Interface mutations in a minibinder against a RimI-like enzyme

The target was the ribosomal protein S18 acetylase RimI-like enzyme of Longibaculum muris.

Target sequence: MNIRYAIKKDYLGVENIMQQVQTMHVFWSPDIYQKVDIAMPKETFEILVFQKQLIVAEDENHQILGIVSFEEKQKQAIHLVKRNIIYIHVIAIDEKYRGQGIGRQLLDFMKKMAKDKHYDGLELSVNVHNQKAKSMYENYGFEEKSIHMNLKL

Starting minibinder sequence: MSLGEREKFDRKKEELGKKALKLFRKIKKLEENGIIDEEKIKEFRRLKSIMSNKYGGDGELFLSYFMKFAN

The two are predicted to dock like this:
């Protein structure tokens, strides 16, 4: 298994995993997410590749097993401590390959990236209904930062 | 934030997104012709940084951010 920045030829593998992500979000939060024909439009994918903001895990046959999309952010406001972080927008493993430690290896890759750049940490959000991912993040060392709540009217 | 302030904020966000997208398309076209324009690449990354840090929210998918302006 190899973990690397995505390249243009990875589109179909990335889109396959992004469709799985979209399906799960629609299932957990149908008031926020809807089914779509294309979860990651080709131009958006090309921008992420160009900006080096998309990571893939691949097998020896170049099959895409997992992805991370992320963003480097400087957290700054007059009442806040200034922090540089990596914000993980998506971390997802193809359903056929879950439970094999790929998610932890992807987090290890992102953690090394943050350390090499002397960043203060990693941040992410997880759906409350995604208990498997939440448990994996907590076991990895993530702590709850805040809880986002809504009141439907 | 007042209604007027939100409208101004949204307009600036849209302007930056459209500018960044147009610039990316120019960079892509030049690369297809074997030309690497480092000045345009630097400017695109600057615009992207402004969009992410000033106009991006925590918990928002990066994709929805660009998709909003990729019309």
């Amino acid at each position: 298994m190899n973990i690397r920045y995505a390249i243009k030829k990875d589109y179909l593998g990335v889109e396959n995993i992004m469709q799985q992500v979209q399906t799960m979000h629609v299932f957990w939060s149908p008031d926020i997410y809807q089914k779509v024909d294309i979860a990651m439009p080709k131009e958006t994918f090309e921008i992420l590749v160009f900006q080096k903001q998309l990571i893939v895990a691949e097998d020896e046959n170049h099959q895409i097993l997992g992805i991370v999309s992320f963003e480097e952010k400087q957290k700054q406001a007059i009442h806040l401590v200034k922090r540089n972080i990596i914000y993980i927008h998506v971390i997802a493993i193809d359903e056929k390959y879950r439970g094999q430690g790929i998610g932890r290896q992807l987090l290890d890759f992102m953690k090394k990236m943050a350390k090499d750049k002397h960043y203060d940490g990693l941040e992410l959000s997880v759906n409350v209904h995604n208990q498997k991912a939440k448990s994996m993040y907590e076991n990895y060392g993530f702590e709850e930062k805040s809880i986002h709540m809504n009141l439907k009217l | 934030m007042s209604l007027g302030e939100r409208e101004k904020f949204d307009r600036k966000k849209e302007e930056l997104g459209k500018k960044a997208l147009k610039l990316f398309r120019k960079i892509k076209k030049l690369e297809e012709n074997g030309i690497i324009d480092e000045e345009k690449i630097k400017e695109f990354r600057r615009l992207k940084s402004i969009m992410s840090n000033k106009y991006g929210g925590d918990g928002e998918l990066f994709l929805s951010y660009f998709m909003k302006f990729a019309n």

All structures and binding effects described here were predicted by computation, and none was measured.

1. The first round made Leu21→Phe/Arg25→Met in helix 1 of the binder. Both original residues lay against target Glu43, with which the arginine also formed a salt bridge. In the presence of these mutations, predicted binding was greatly diminished, and the starting sequence remained the working design. The variant could not be placed reliably on the target. Loss of the charge pair was a plausible cause, although the bulkier phenylalanine may also have contributed.

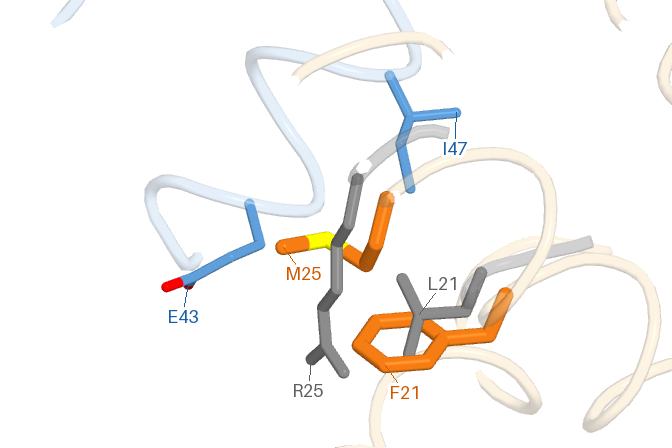
Leu21→Phe/Arg25→Met near target Glu43 and Ile47, with old side chains in gray, new ones in orange and target residues in blue. Throughout, dashed lines are the polar contacts of just the one model drawn; some don't hold up in repeat predictions, and the text doesn't count them.

2. Arg45→Thr/Phe62→Tyr/Phe66→Val altered binder helices 2 and 3. Arg45 had grazed target Phe50 and Gln51, Phe62 had rested against target Leu48, Glu71 and His89, and Phe66 had covered target Ile47. In terms of predicted binding, the variant was about on par with the working design, which was retained. Thr45 only brushed target Gln51, Tyr62 contacted target Glu71 and hydrogen-bonded to target Gln53, and Val66 had no lasting partner. The new hydrogen bond may have offset the lost hydrophobic contacts.

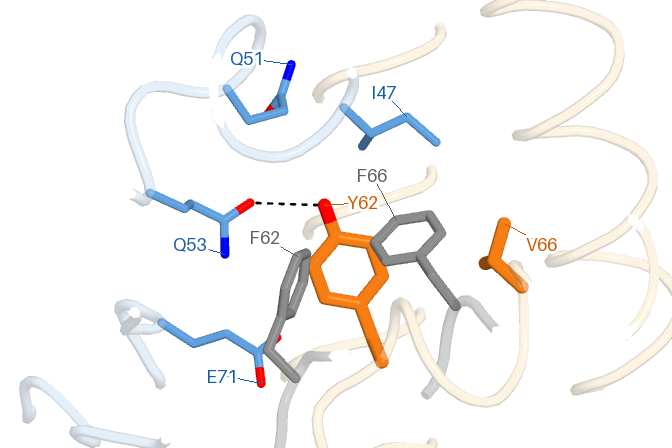
Phe62→Tyr/Phe66→Val with target Ile47, Gln51, Gln53 and Glu71, the old binder superimposed on the new pose.

3. Phe62→Thr/Leu63→Ala/Phe66→Leu reduced three side chains in binder helix 3. The phenylalanines had the contacts just described, while Leu63 had leaned on target Thr44 and Leu48. Introducing the mutations raised the predicted affinity substantially, and the variant became the working design. Thr62 hydrogen-bonded to target Glu71 through both backbone and side chain, Ala63 fitted against target Ile47 and Leu48, and Leu66 lightly met Ile47. Binder Leu61 and Met67 also gained contacts with target Leu48 and Glu43, respectively. Smaller residues probably let the helix settle where it could bond to Glu71, but no single mutation could be credited.

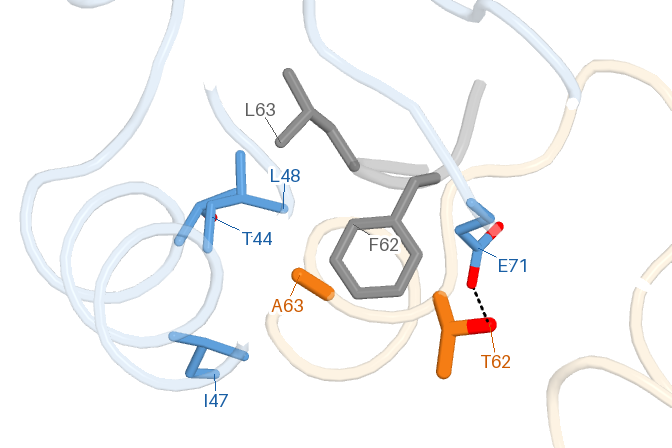
Phe62→Thr/Leu63→Ala with target Thr44, Ile47, Leu48 and Glu71, the old binder superimposed on the new pose.

4. Gly59→Ile added a branched side chain to the binder loop between helices 2 and 3, where the glycine backbone had hydrogen-bonded to target Tyr87. With this mutation present, modelled binding appeared much weaker, and glycine was kept. Ile59 lay against Tyr87 without that bond, and binder Lys48 lost a hydrogen bond to target Gln53. The loop may have needed a conformation or a close approach that glycine allows and isoleucine restricts.

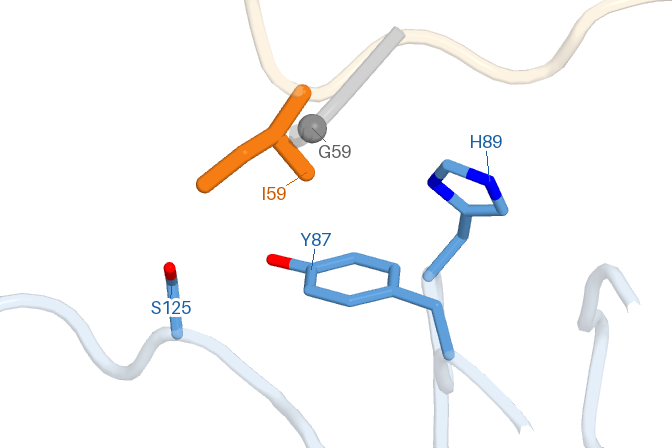
Gly59→Ile beside target Tyr87, His89 and Ser125.

5. Leu21→Pro/Arg45→Tyr changed binder helices 1 and 2. In the working design, Leu21 only skimmed target Glu43 and Ile47, whereas Arg45 hydrogen-bonded to target Gln51. The pair was predicted to make the binder far inferior and was not carried forward. No dependable binding arrangement emerged. Proline lacks the backbone hydrogen needed for helical bonding and may have distorted helix 1, although its effect could not be separated from removal of the arginine.

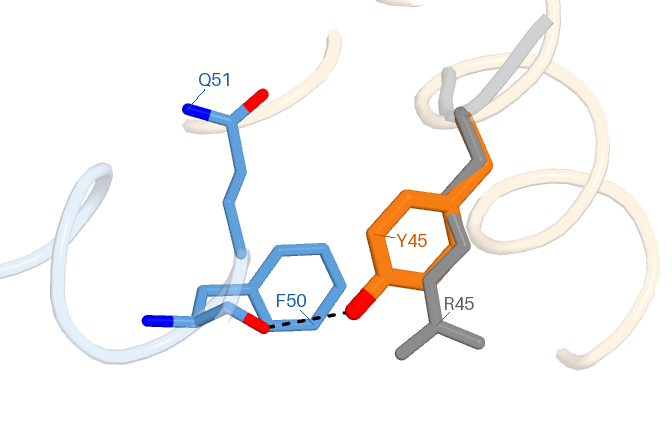
Arg45→Tyr beside target Phe50 and Gln51.

6. Ala63→Trp enlarged the binder residue that sat against Ile47 and Leu48 of the target helix. Introducing tryptophan sharply lowered the computed affinity, so alanine stayed. Trp63 kept the contact with Leu48 but not with Ile47. Binder Met67 reached target Thr44, while binder Thr62 lost its backbone hydrogen bond to target Glu71. The large indole ring probably wedged the start of helix 3 away from the target strand.

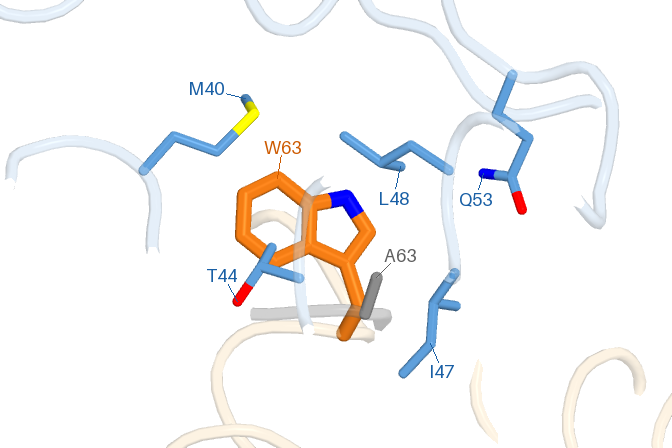
Ala63→Trp among target Met40, Thr44, Ile47, Leu48 and Gln53.

7. This round combined Arg45→Gln/Glu60→Tyr/Ala63→Ile in the binder. Arg45 had bonded to target Gln51, the loop residue Glu60 had made glancing contact with target Glu71, Lys73 and His89, and Ala63 had adjoined target Ile47 and Leu48. In their presence, predicted binding was severely diminished, and the working design was unchanged. The complex was too uncertain for contacts to be assigned. Crowding at position 63 would agree with the tryptophan result, but either accompanying mutation could also have been responsible.

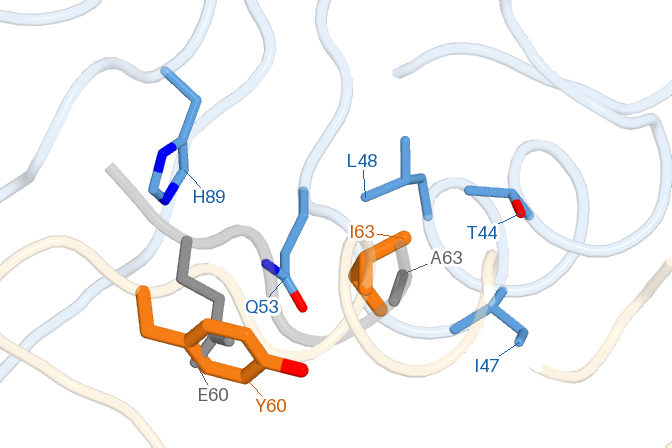
Glu60→Tyr/Ala63→Ile with target Thr44, Ile47, Leu48, Gln53 and His89.

8. Asn53→Gln lengthened by one methylene a side chain in binder helix 2 that had hydrogen-bonded to the backbone of target Gln74. In terms of expected binding, the variant was inferior to the working design and was set aside. The glutamine made only faint contact with Gln74, although binder Lys48 gained a contact with target Ile47. Since both residues carry an amide, the difference probably lay in reach, with the shorter asparagine better positioned for the target backbone.

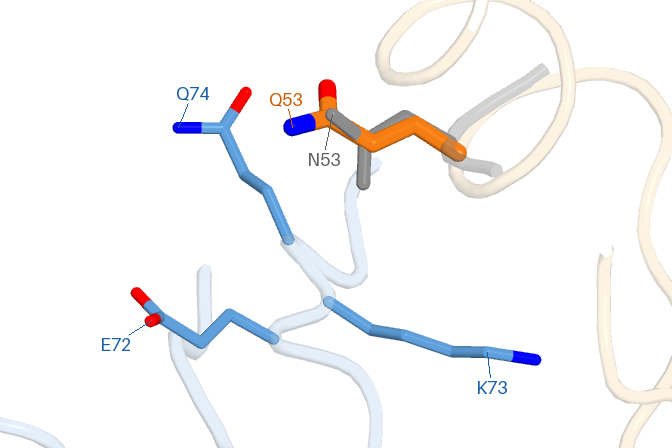
Asn53→Gln alongside target Glu72, Lys73 and Gln74.

9. Arg25→His/Thr62→His replaced the binder's salt-bridge partner for target Glu43 and its hydrogen-bond partner for target Glu71. Introducing the two histidines greatly lowered the predicted affinity, and neither was kept. The variant had no well-defined position on the target. Histidine is shorter than arginine, usually uncharged and bulkier than threonine, so the interaction with either glutamate could have suffered.

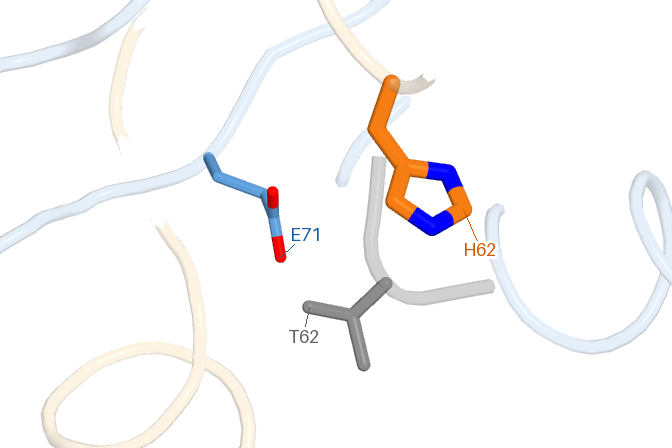
Thr62→His near target Glu71, the variant superimposed on the earlier design's pose.

10. Phe24→Met/Ile27→Asn/Ser52→Arg involved two regions of the interface. Binder Phe24 had nestled among target Glu46, Ile47 and Phe50, with binder Ile27 also on Phe50, while binder Ser52 had hydrogen-bonded to target Glu71. With these mutations, modelled binding appeared greatly reduced, and the working design stood. No trustworthy model of the complex resulted. Poorer hydrophobic cover for Phe50 was one possible explanation, and a long arginine in the space of a serine was another.

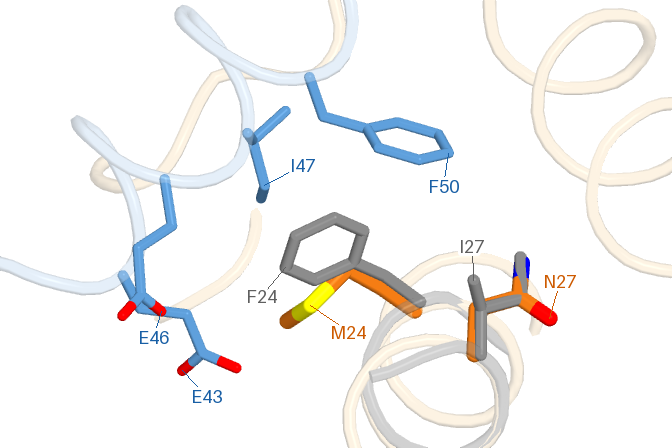
Phe24→Met/Ile27→Asn with target Glu43, Glu46, Ile47 and Phe50, the variant superimposed on the earlier design's pose.

11. Gly56→Met altered a binder loop position that had scarcely reached target Lys73. The mutation was predicted to make the binder superior, and the variant became the working design. Met56 formed a backbone hydrogen bond to Lys73, and binder Lys48 came to lie against target Glu71. Because the new bond came from the main chain, methionine may have acted indirectly, favoring a loop conformation suited to the target strand.

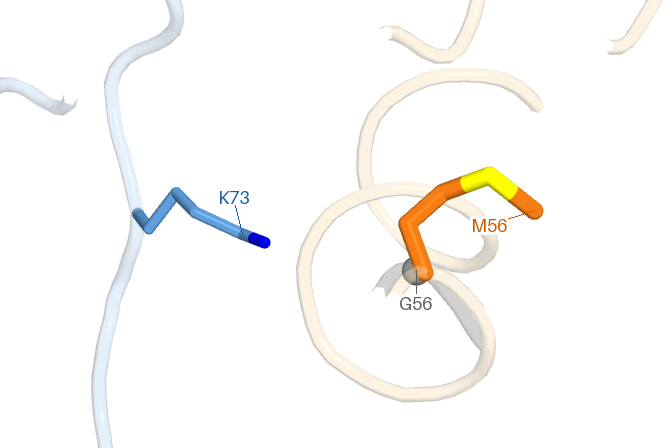
Gly56→Met beside target Lys73.

12. Phe24→Glu placed a carboxylate where the binder's aromatic ring had met target Glu46, Ile47 and Phe50. Introducing it lowered the computed affinity steeply, and phenylalanine was retained. The variant could not be located on the target with any certainty. Glutamate probably both removed hydrophobic packing and brought a repelling charge near Glu46. As a single mutation, it identified position 24 as important in its own right.

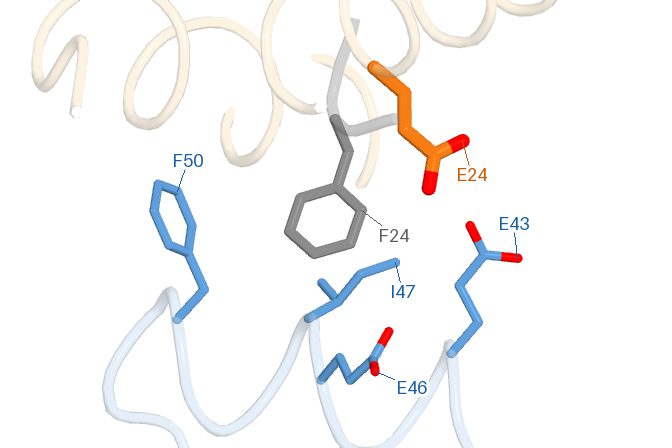
Phe24→Glu with target Glu43, Glu46, Ile47 and Phe50, the variant superimposed on the earlier design's pose.

13. Met56→Gln put a polar side chain of similar length on the binder residue whose backbone bonded to target Lys73. In the presence of glutamine, predicted binding was much diminished, so methionine remained. Gln56 merely grazed Lys73, and binder Lys48 shifted its packing from target Glu71 to target Gln51. The benefit of methionine therefore seemed to involve more than replacing a flexible glycine, and its nonpolar character may have helped to position the loop.

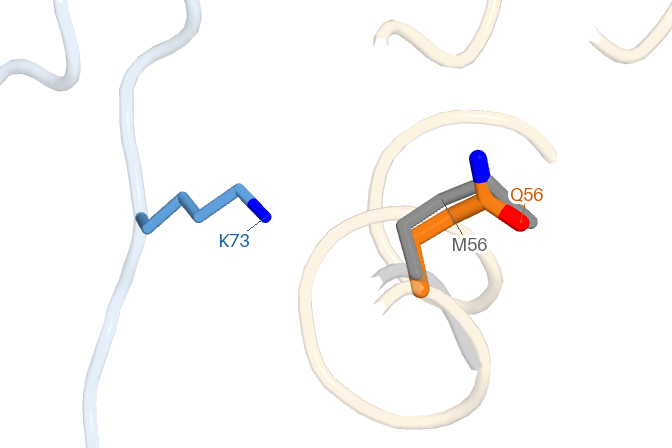
Met56→Gln beside target Lys73.

14. Phe44→Met/Asn53→Gln/Gly59→Gln spanned binder helix 2 and the following loop. Phe44 had rested on target Phe50 and Gln51, Asn53 had contacted target Gln74 and bonded to its backbone, and Gly59 by now only brushed target Tyr87 and His89. In terms of modelled binding, the variant was far inferior to the working design and was dropped. Its contacts could not be established. Glutamine at position 53 had already been unfavorable alone, as had another replacement of Gly59, so the contribution of Phe44→Met remained unresolved.

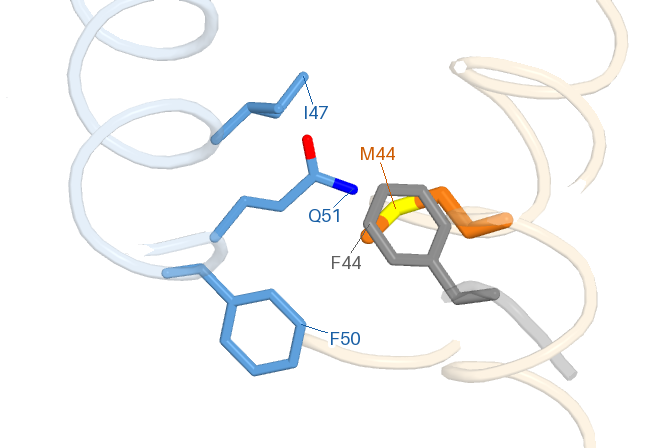
Phe44→Met near target Ile47, Phe50 and Gln51.

15. Lys28→Met/Lys48→Met removed a positive charge from each of binder helices 1 and 2. Lys28 had formed a salt bridge with target Glu46, while Lys48 had lain against target Glu71 in another salt bridge and hydrogen-bonded to target Gln53. Introducing the methionines raised the predicted affinity, and both entered the working design. Met28 joined the cluster around target Phe50, whereas Met48 only skimmed target Ile47 and Gln51. Binder Arg45 gained a hydrogen bond to the Phe50 backbone, and binder Leu66 settled against Ile47. A backbone hydrogen bond to target Lys73 was gained by binder Ser52 and lost by binder Gly57. Fuller burial of Phe50 may have outweighed the salt bridges, which often contribute little when exposed to water, but neither mutation was examined alone.

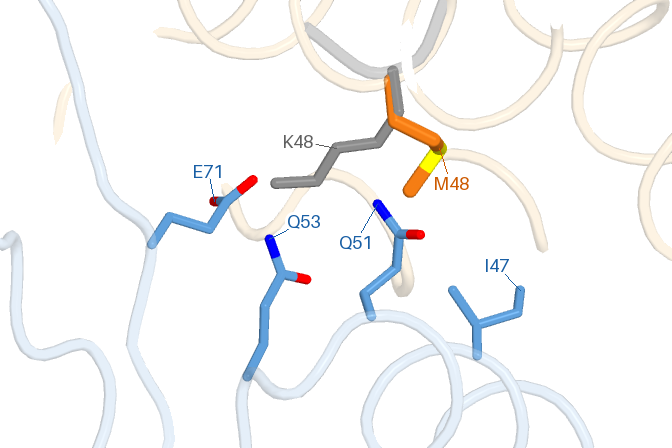
Lys48→Met with target Ile47, Gln51, Gln53 and Glu71.

16. Phe24→Trp/Gly59→Ile/Ser64→Asn enlarged three binder residues. Phe24 had lain against target Glu46, Ile47 and Phe50, Gly59 had lightly met target Tyr87 and His89, and Ser64 in helix 3 had just reached target Thr44. With these mutations present, predicted binding was greatly weakened, and they were not adopted. Trp24 preserved the aromatic contacts and hydrogen-bonded to target Glu43, while Asn64 bonded to Thr44. The binder had shifted, however, leaving Ile59 against target Leu48, Gln53 and Glu71, with a backbone bond to the glutamate. Binder Gly57 and Asp58 gained bonds to target Lys73 and His89, respectively, but binder Ser52, Asn53 and Met56 lost theirs to target Lys73 or Gln74. Disruption along this strand probably outweighed the gains, with Gly59→Ile the likeliest cause given its effect alone.

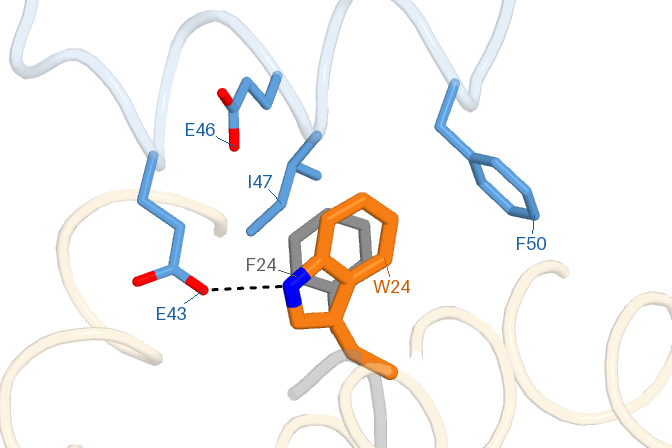
Phe24→Trp among target Glu43, Glu46, Ile47 and Phe50.

The best design overall came from round 15 and carried Lys28→Met/Lys48→Met/Gly56→Met/Phe62→Thr/Leu63→Ala/Phe66→Leu. It was predicted to bind far better than the starting sequence, and its interface was modelled with confidence.

Final sequence: MSLGEREKFDRKKEELGKKALKLFRKIMKLEENGIIDEEKIKEFRRLMSIMSNKYMGDGELTASYLMKFAN

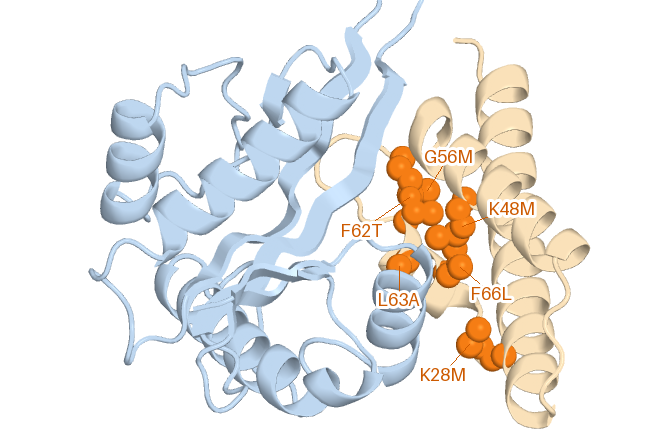
The whole final complex, with the target in pale blue, the binder in pale orange and side chains that differ from the start as orange spheres.

Taken together, the predictions favored hydrophobic cover for the target helix. Binder Phe24, Ile27, Met28, Ile41 and Phe44 surrounded target Phe50, while binder Leu61, a small Ala63 and Leu66 covered target Ile47 and Leu48. At the edges, binder Arg25 paired with target Glu43 and binder Arg45 bonded to target Phe50 and Gln51, although neither arginine was mutated alone. Along the target strands, the predictions favored short polar side chains and a well-placed backbone. Binder Ser52 and Thr62 bonded to target Glu71, Asn53 to target Gln74, and the main chain of nonpolar Met56 to target Lys73, while acidic Asp58 paired with target Lys75 and Lys145.

The single mutations argued against a negative charge at binder position 24, a longer amide at 53, a polar glutamine at 56, a branched residue in place of Gly59 and a large ring at 63. Combined mutations also cast doubt on proline in helix 1 and on a ring at position 62. Additional salt bridges or hydrogen bonds did not by themselves improve predicted binding, which was strongest when close packing on the target helix coexisted with intact hydrogen bonds to the strand from Glu71 to Gln74.